The target is pyruvate kinase from Alkalihalophilus, possibly just one domain of it.

Target sequence: MEKYTVDRIEDGQMAVLLKRDDEKISKDVSLDDLPKGISEGDILSIRFDEQGNIVQAKILKVEKEAALKKANDLLEKLRNKNKKS

Starting antibody Fv, numbered sequentially along each chain: VH: DVQLQESGPSLVKPSQTLSLTCSVTGDSVTSGGWSWIRKFPGNRLEYMGYVSSQGRILYNPSLKSRISITRDTSKNQYYLDLNSVTTEDTATYYCANRPLSYWGQGTLVTVSA VL: DIVLTQSPATLSVTPGNSVSLSCRASQSVSKSLHWYQQKSHESPRLLIKFTSKLQSGIPSRFSGSGSGTDFTLSINSVETEDFGMYFCQQSSQFPYTFGGGTKLEIK

Backbone model:
Amino acid sequence: MEKYTVDRIEDGQMAVLLKRDDEKISKDVSLDDLPKGISEGDILSIRFDEQGNIVQAKILKVEKEAALKKANDLLEKLRNKNKKS
Amino acid sequence: DVQLQESGPSLVKPSQTLSLTCSVTGDSVTSGGWSWIRKFPGNRLEYMGYVSSQGRILYNPSLKSRISITRDTSKNQYYLDLNSVTTEDTATYYCANRPLSYWGQGTLVTVSA
Amino acid sequence: DIVLTQSPATLSVTPGNSVSLSCRASQSVSKSLHWYQQKSHESPRLLIKFTSKLQSGIPSRFSGSGSGTDFTLSINSVETEDFGMYFCQQSSQFPYTFGGGTKLEIK
């Protein structure tokens, strides 16, 4: 199982995936091959067969929520620094 | 609708840097991925690289020592720099979105002494 | 790099007849194979994505099939505006690659 971020969804049919542990790996997949309810920014756990077909995929809601919180915490730090101490 | 427009010089001398601009309208340069592709004489297409919505850059390994892709969110533009060009870099250069559903009209760049 | 081999290099057809264009990959690209049309002095135009999904605005006479390593673009009842170059492209593995093209010309 490998983890991917959904970078973009195009025309409701195409998802651009970036591998989380090696961002030099990117692939396009059909939304028909992914769990329903996929949105941009979702984190997926995916298993591919030897031919590159998706044989298992699920949305990792806990990791998406954690990534969003981390980003928001960093933004709050930047705002508080700019407000002066 | 998304529209892309390439701009830059049409003639570049060998050993110089080829610099192109892609102007994006109808979408934000930060809301998706953006690509550079070129077409050589003889109809061979090469995917040069792209920048992701999060600013991640991916270069074709054949070009990685010479290519730079950057973006400017305030101008809604992204850029191609290709260093140390030779006559073999003569091609029509296209900007496109990441899944290649919207393309610019293309700009021919000739590398000649 | 995944090599895409298109055949034939040139295909001559009388308007009204149907044609099939072949794209073969050096290794499996699953279903991440897309087709583009490029007419003289124009940019490429996406026709088919993910083997068989017709892009919005493309006539239904275009269709795609295949999987893994062998793919086909079919044009049912070719019209005069269909002449030009056709390219396949894979996005299963970076760097993404294009086929060498098939020129569709009037017989």

All structures and changes in binding described here are predictions, not measurements.

Consider VH Pro99 to Ser together with VL Ser91 to Arg. Relative to the starting design, our first incumbent, predicted affinity is lowered. In CDR-H3, Pro99 rests against target Glu10 and Met14, whereas serine hydrogen-bonds to Glu10 and gives up that packing. In CDR-L3, arginine turns the hydrogen bond from VL Ser91 to target Asp28 into a salt bridge. Both exchanges look reasonable, and this mutant cannot tell us which is costly.

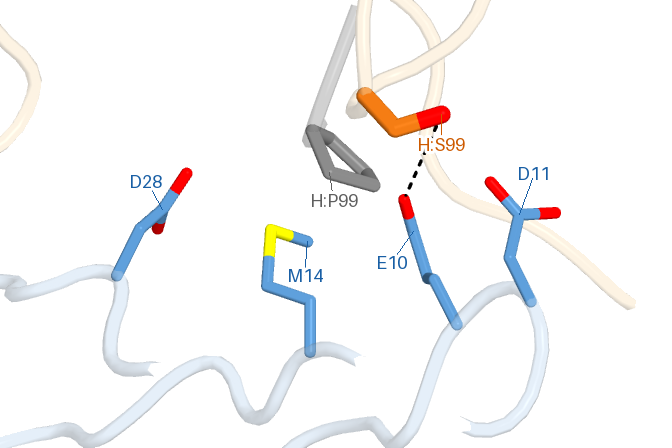
VH Pro99 to Ser near target Glu10, Asp11 and Met14, with the old side chain gray, the new one orange and target residues blue. Only one of the repeated predictions is pictured each time, with dashes for its possible hydrogen bonds; the discussion ignores those that don't recur across predictions.

When VL Ser92 to Lys is modeled, the complex is strongly destabilized, and no reliable binding arrangement emerges. This CDR-L3 serine uses its backbone to hydrogen-bond with target Lys27. A lysine would put a long, positive side chain beside another, so repulsion or crowding is a plausible cause.

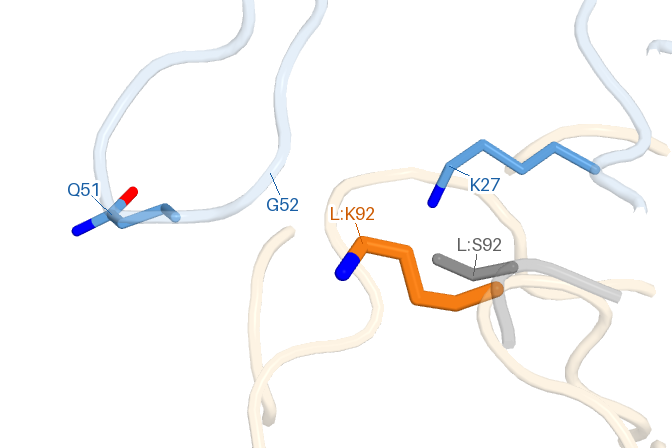
VL Ser92 to Lys, with target Lys27, Gln51 and Gly52.

With VH Ser53 to Lys and VL Phe50 to Tyr included, the binder is predicted to fall far short of the incumbent. Ser53 in CDR-H2 hydrogen-bonds to target Asp7, while Phe50 in CDR-L2 lies across target Met14, Asp28, Val29 and Ser30. The mutant cannot be placed with confidence. Either lysine's length or tyrosine's extra hydroxyl might disturb a close fit.

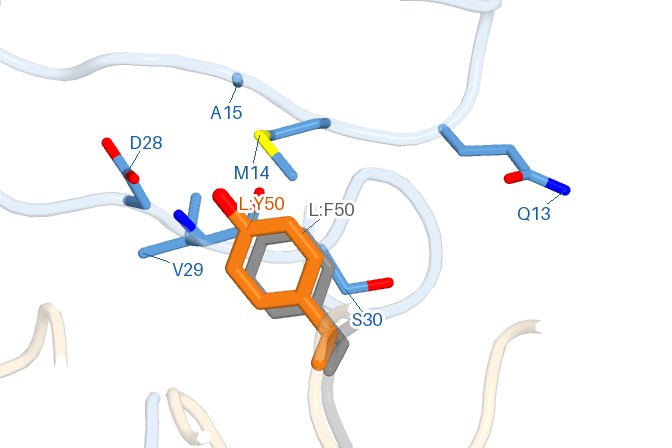
VL Phe50 to Tyr, laid onto the earlier design's pose, with target Met14, Asp28, Val29 and Ser30.

Consider VL Ser91 to Thr. Predicted affinity rises, and this mutant becomes the incumbent. Threonine keeps what serine offers target Asp28: backbone pairing, a side-chain hydrogen bond and close packing. Elsewhere, VH Ser53 gains a hydrogen bond to the backbone of target Asp7. The added methyl group may steady the loop while sparing the hydroxyl, though the nearly unchanged contacts do not establish this.

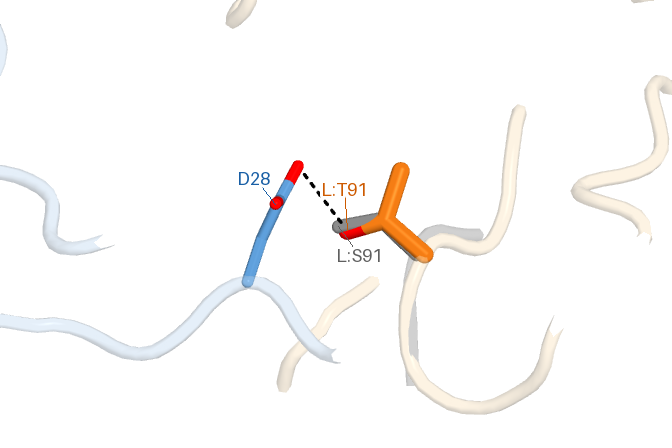
VL Ser91 to Thr beside target Asp28.

When VH Gly33 to Asp and VH Leu58 to Asn are modeled together, the complex is greatly weakened and has no dependable geometry. Gly33 in CDR-H1 only grazes target Arg8, and Leu58 in CDR-H2 leans on target Lys24. Aspartate could pair with Arg8, but would also approach the like charge of target Asp7. Asparagine removes a hydrophobic surface. Either could be responsible.

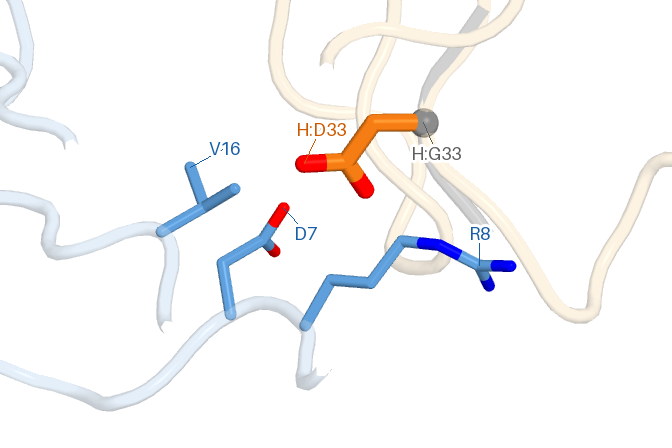
VH Gly33 to Asp, laid onto the earlier design's pose, with target Asp7, Arg8 and Val16.

With VH Arg56 to Phe in place, the binder is expected to underperform the incumbent. This CDR-H2 arginine both packs against target Glu23 and forms a salt bridge with it. Phenylalanine touches Glu23 and target Lys24 but offers no charge, and VL Ser30 loses its packing on target Gly52. Extra nonpolar contact seems a poor substitute for the ion pair.

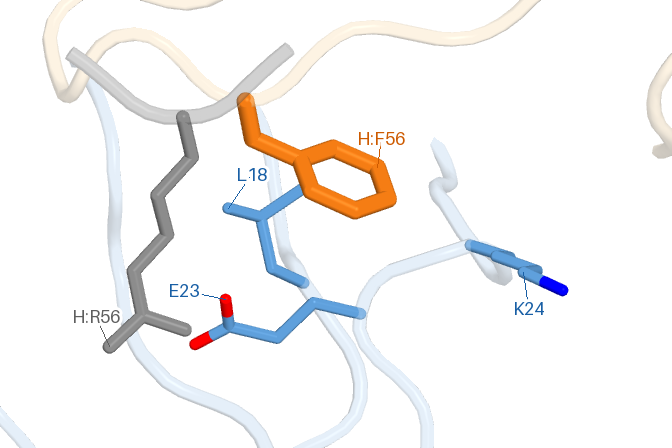
VH Arg56 to Phe, with target Leu18, Glu23 and Lys24.

Consider VH Gly33 to His. Computed affinity drops below the incumbent's. Histidine reaches much farther than glycine, hydrogen-bonding to target Asp7 and packing against Arg8. Its neighbors adjust: VH Ser53 loses its hydrogen bonds to Asp7, and VH Arg56 trades packing on target Glu23 for contact with Leu18 and a salt bridge to Asp7. In this setting, the gains apparently fail to cover the losses.

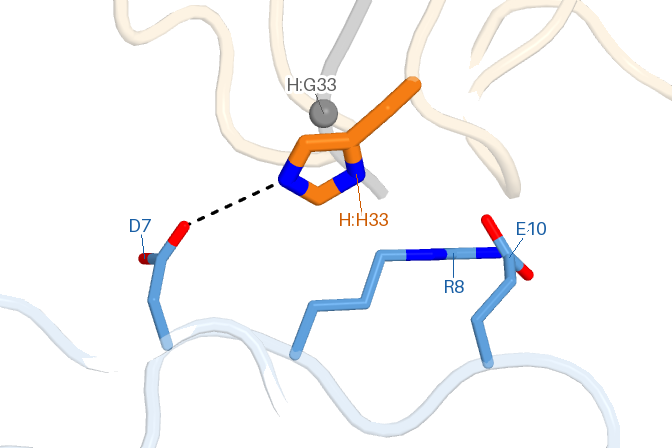
VH Gly33 to His, with target Asp7, Arg8 and Glu10.

When VL Tyr96 to Ser is modeled, the stability of the complex is essentially unaffected, so the incumbent stays. The CDR-L3 tyrosine packs against target Ser26 and hydrogen-bonds to its side chain and backbone. Serine makes no lasting contact, and VL Ser30 also stops packing on target Asn53. The contacts do not explain this tolerance, a reminder that a visible hydrogen bond may contribute little.

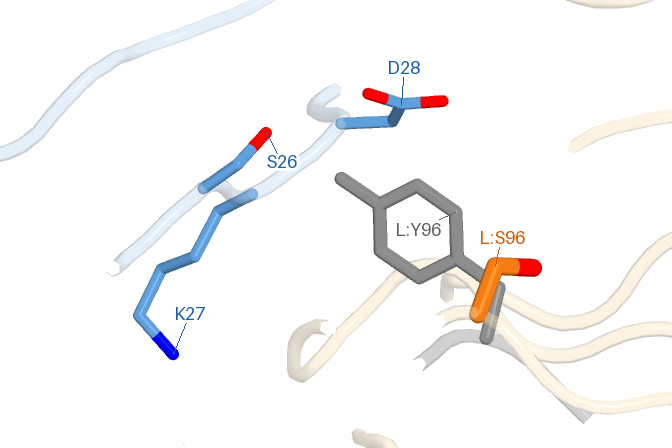
VL Tyr96 to Ser, with target Ser26, Lys27 and Asp28.

As long as VH Pro99 to Val and VL Phe50 to Met are included, the binder is predicted to trail the incumbent by a wide margin. No credible complex is found. Both original rings touch target Met14, so this patch is altered from two sides. The replacements remain hydrophobic, which suggests that shape matters too, but their effects cannot be separated.

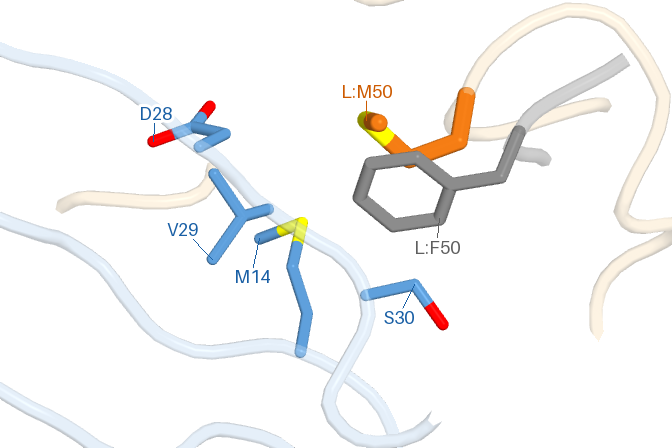
VL Phe50 to Met, with target Met14, Asp28, Val29 and Ser30.

Consider VH Leu58 to Gln. Predicted affinity falls sharply. Glutamine preserves the packing on target Lys24 and even adds a hydrogen bond to its backbone, while VL Ser30 gains one to target Gly52. However, hydrogen bonds disappear between VH Ser53 and the target Asp7 backbone, VL Thr91 and target Asp28, and VL Tyr96 and the target Ser26 backbone. A local gain may be shifting the whole interface out of alignment.

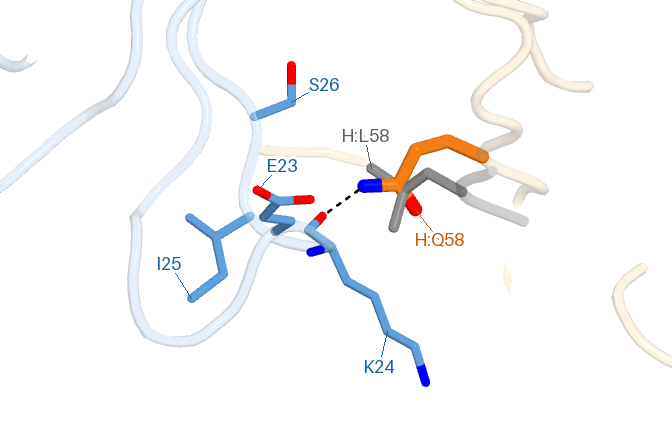
VH Leu58 to Gln, with target Glu23, Lys24 and Ser26.

When VH Tyr50 to Trp is modeled, the complex is about as stable as before, and the replacement is not retained. This CDR-H2 tyrosine sits just at the edge of contact with target Asp7, Leu18 and Ser26. The larger indole packs against target Val16, Leu18 and Ser26. There seems to be room on this partly hydrophobic strand surface, but little reward for filling it.

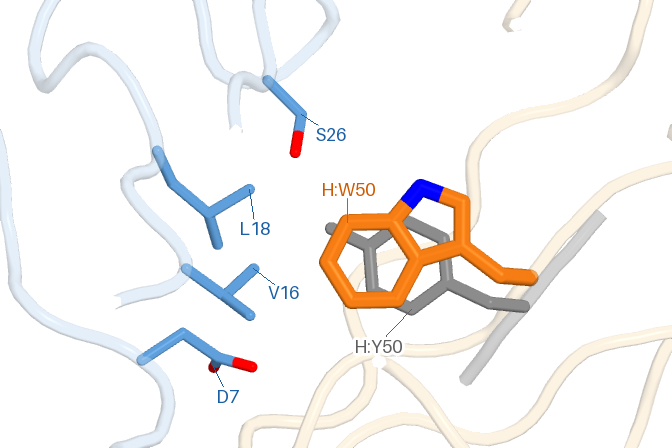
VH Tyr50 to Trp, with target Asp7, Val16, Leu18 and Ser26.

Carrying VH Arg56 to Ile and VL Ser30 to Arg, the binder is expected to do much worse than the incumbent, and its placement on the target is uncertain. Isoleucine, like phenylalanine earlier, cannot form the salt bridge to target Glu23. In CDR-L1, Ser30 fits against the target's Gly52 and Asn53 loop and hydrogen-bonds to Asn53, where arginine may be too long. Both changes are suspects.

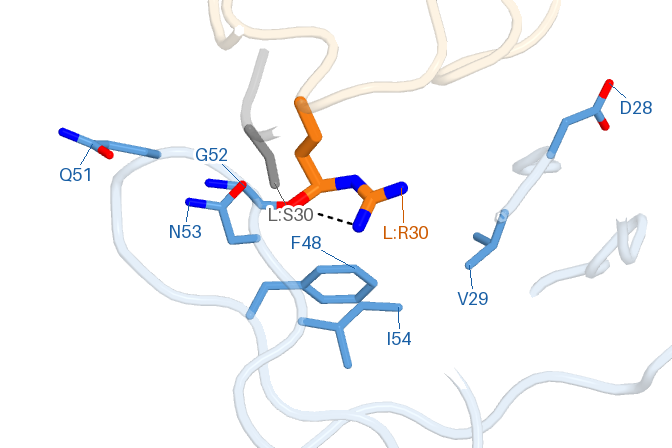
VL Ser30 to Arg, with target Gln51, Gly52 and Asn53 among the surrounding residues.

Consider VH Gly33 to His combined with VH Pro99 to Ser. Predicted affinity is raised substantially, and both enter the new incumbent. His33 packs against target Asp7 and Arg8, with VH Ser53 again releasing Asp7 and VH Arg56 engaging it. Ser99 retains proline's packing on target Glu10 and Met14 while hydrogen-bonding to Glu10 and Asp11, using both its hydroxyl and its backbone. The backbone of VH Arg98 now bonds to Glu10 too.

Histidine alone is unfavorable on the same background, so the gain requires Ser99, whether independently or in cooperation with His33. Serine's earlier setback comes in different company, alongside VL Arg91. A replacement that loses in one combination can deserve another test.

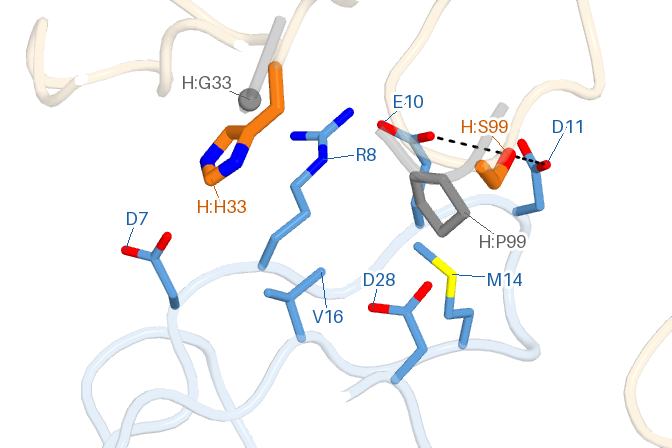
VH Pro99 to Ser and VH Gly33 to His, with target Asp7, Arg8, Glu10, Asp11 and Met14.

When VL Ser30 to Gly is modeled, the complex is neither noticeably strengthened nor weakened, and serine stays. Glycine abandons the contacts with target Gly52 and Asn53 but forms a backbone hydrogen bond with Gln51. Meanwhile, VL Ser28 loses its hydrogen bonds to that same target residue. This edge of the interface appears able to exchange one set of polar contacts for another.

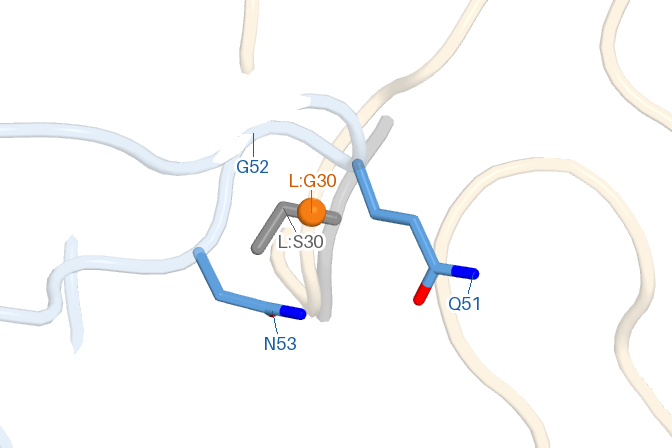
VL Ser30 to Gly, with target Gln51, Gly52 and Asn53.

With VH Leu58 to Phe and VH Asn97 to Tyr included, the binder is predicted to lag far behind the incumbent. It also docks differently. Phe58 meets target Leu18 and Glu23 instead of Lys24, and Tyr97 in CDR-H3 has no stable contact to replace asparagine's hydrogen bond to target Glu10. The original arrangement may not accommodate the added bulk, though neither ring can be blamed individually.

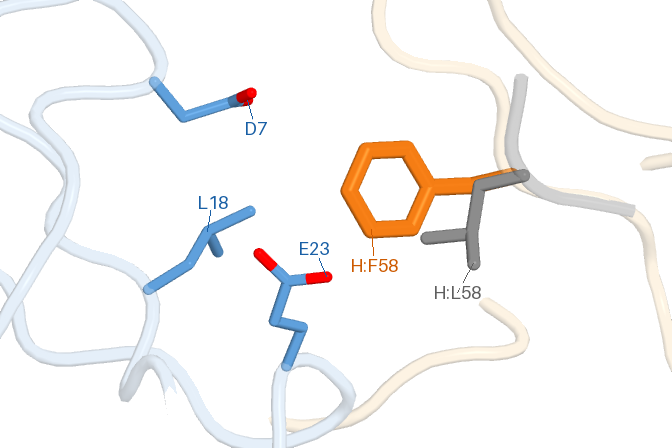
VH Leu58 to Phe, with the old binder laid onto the new pose, near target Asp7, Leu18 and Glu23.

Consider VH Ser99 to Val. Modeled affinity is greatly reduced. Valine still packs on target Glu10 and Met14, but the hydrogen bonds to Glu10 and Asp11 vanish. So do those from the VH Arg98 backbone to Glu10 and from VH Ser101 to Asp11, along with VH His33's packing on target Asp7. A salt bridge between VH Arg56 and target Glu23 does not compensate. Serine probably supports a polar network that packing alone cannot sustain.

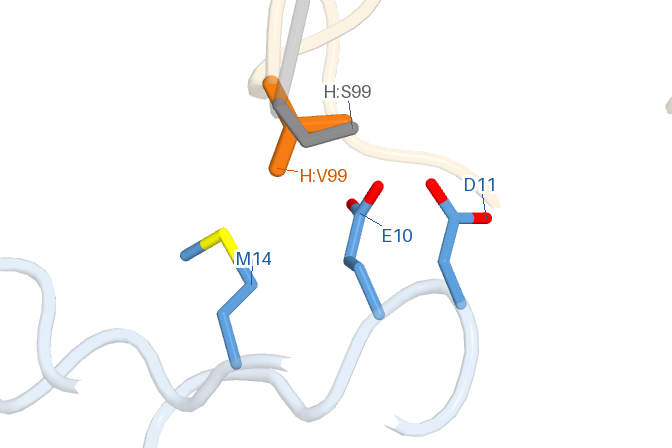
VH Ser99 to Val, with target Glu10, Asp11 and Met14.

When VL Lys49 to Arg and VL Tyr96 to Ser are modeled together, the complex is stabilized, and this mutant becomes the incumbent. By this stage, the framework lysine only packs against target Gln13. Arginine's broad guanidinium group adds a hydrogen bond to Gln13, plus packing and a salt bridge with target Asp11. VH His33 also gains a hydrogen bond to target Asp7. Ser96 again forfeits the bonds to target Ser26. Its earlier neutrality points toward arginine as the helpful change, but arginine is not tested alone.

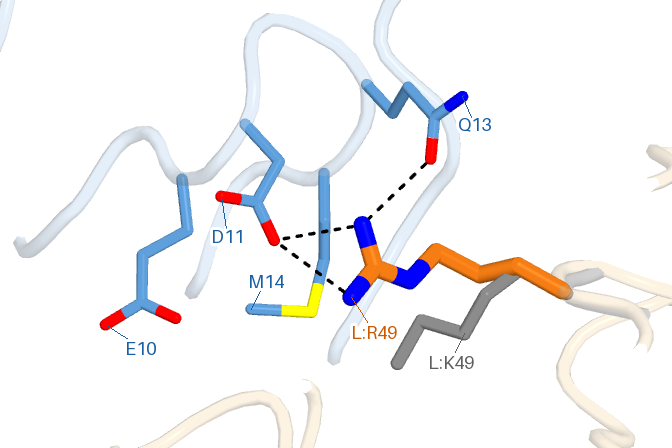
VL Lys49 to Arg, with target Glu10, Asp11, Gln13 and Met14.

As long as VL Ser30 to His is included, the binder is expected to underperform the incumbent. Histidine reproduces serine's packing on target Gly52 and Asn53 and its hydrogen bond to Asn53, while the distant VH His33 loses packing on target Asp7. The local contacts offer no explanation. Since glycine is tolerated, the larger ring may be nudging the binder aside.

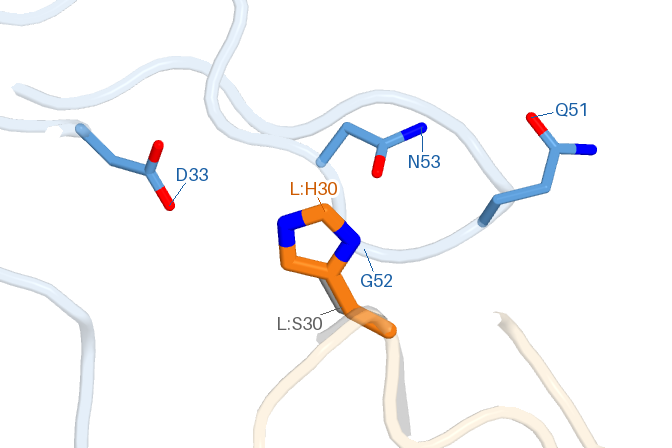
VL Ser30 to His, with target Asp33, Gln51, Gly52 and Asn53.

The best design overall carries VH Gly33 to His, VH Pro99 to Ser, VL Lys49 to Arg, VL Ser91 to Thr and VL Tyr96 to Ser. It is predicted to bind far better than the starting design, with a confidently modeled interface.

Final sequence: VH: DVQLQESGPSLVKPSQTLSLTCSVTGDSVTSGHWSWIRKFPGNRLEYMGYVSSQGRILYNPSLKSRISITRDTSKNQYYLDLNSVTTEDTATYYCANRSLSYWGQGTLVTVSA VL: DIVLTQSPATLSVTPGNSVSLSCRASQSVSKSLHWYQQKSHESPRLLIRFTSKLQSGIPSRFSGSGSGTDFTLSINSVETEDFGMYFCQQTSQFPSTFGGGTKLEIK

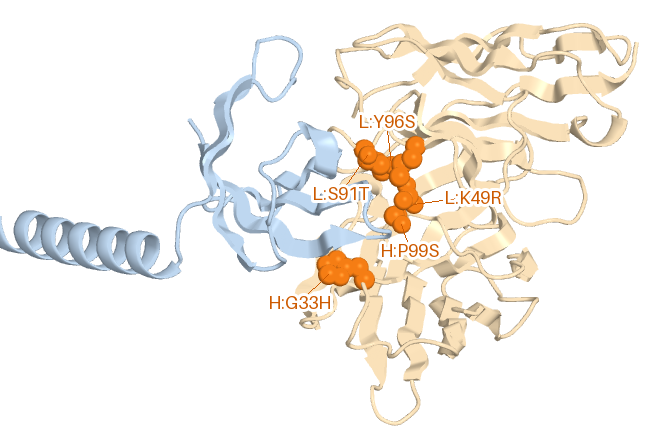
The whole final complex, with the target pale blue, the binder pale orange and side chains that differ from the start as orange spheres.

Against this largely acidic site, the predictions favor well-placed hydrogen-bond donors and positive charges. Around target Glu10 and Asp11, they favor serine at VH 99, supported by VH Asn97, VH Ser101 and probably arginine at VL 49. Target Asp7 and Glu23 suit arginine at VH 56, while histidine at VH 33 appears in an improved design only alongside VH Ser99. Target Asp28 suits threonine at VL 91 and forms a salt bridge with VH Arg98. That arginine is never varied, nor are VL Lys31 and Lys53, which pair with target Asp33 and Asp32.

For packing, the predictions favor keeping VH Leu58 against target Lys24 and VL Phe50 over target Met14 and Val29, although the phenylalanine is only ever replaced in combination. VL 30 does best when small, while VH 50 and VL 96 tolerate the size changes tried. The models argue against lysine at VL 92 beside target Lys27, glutamine at VH 58, and hydrophobic replacements that strip the polar contacts from VH 56 or VH 99.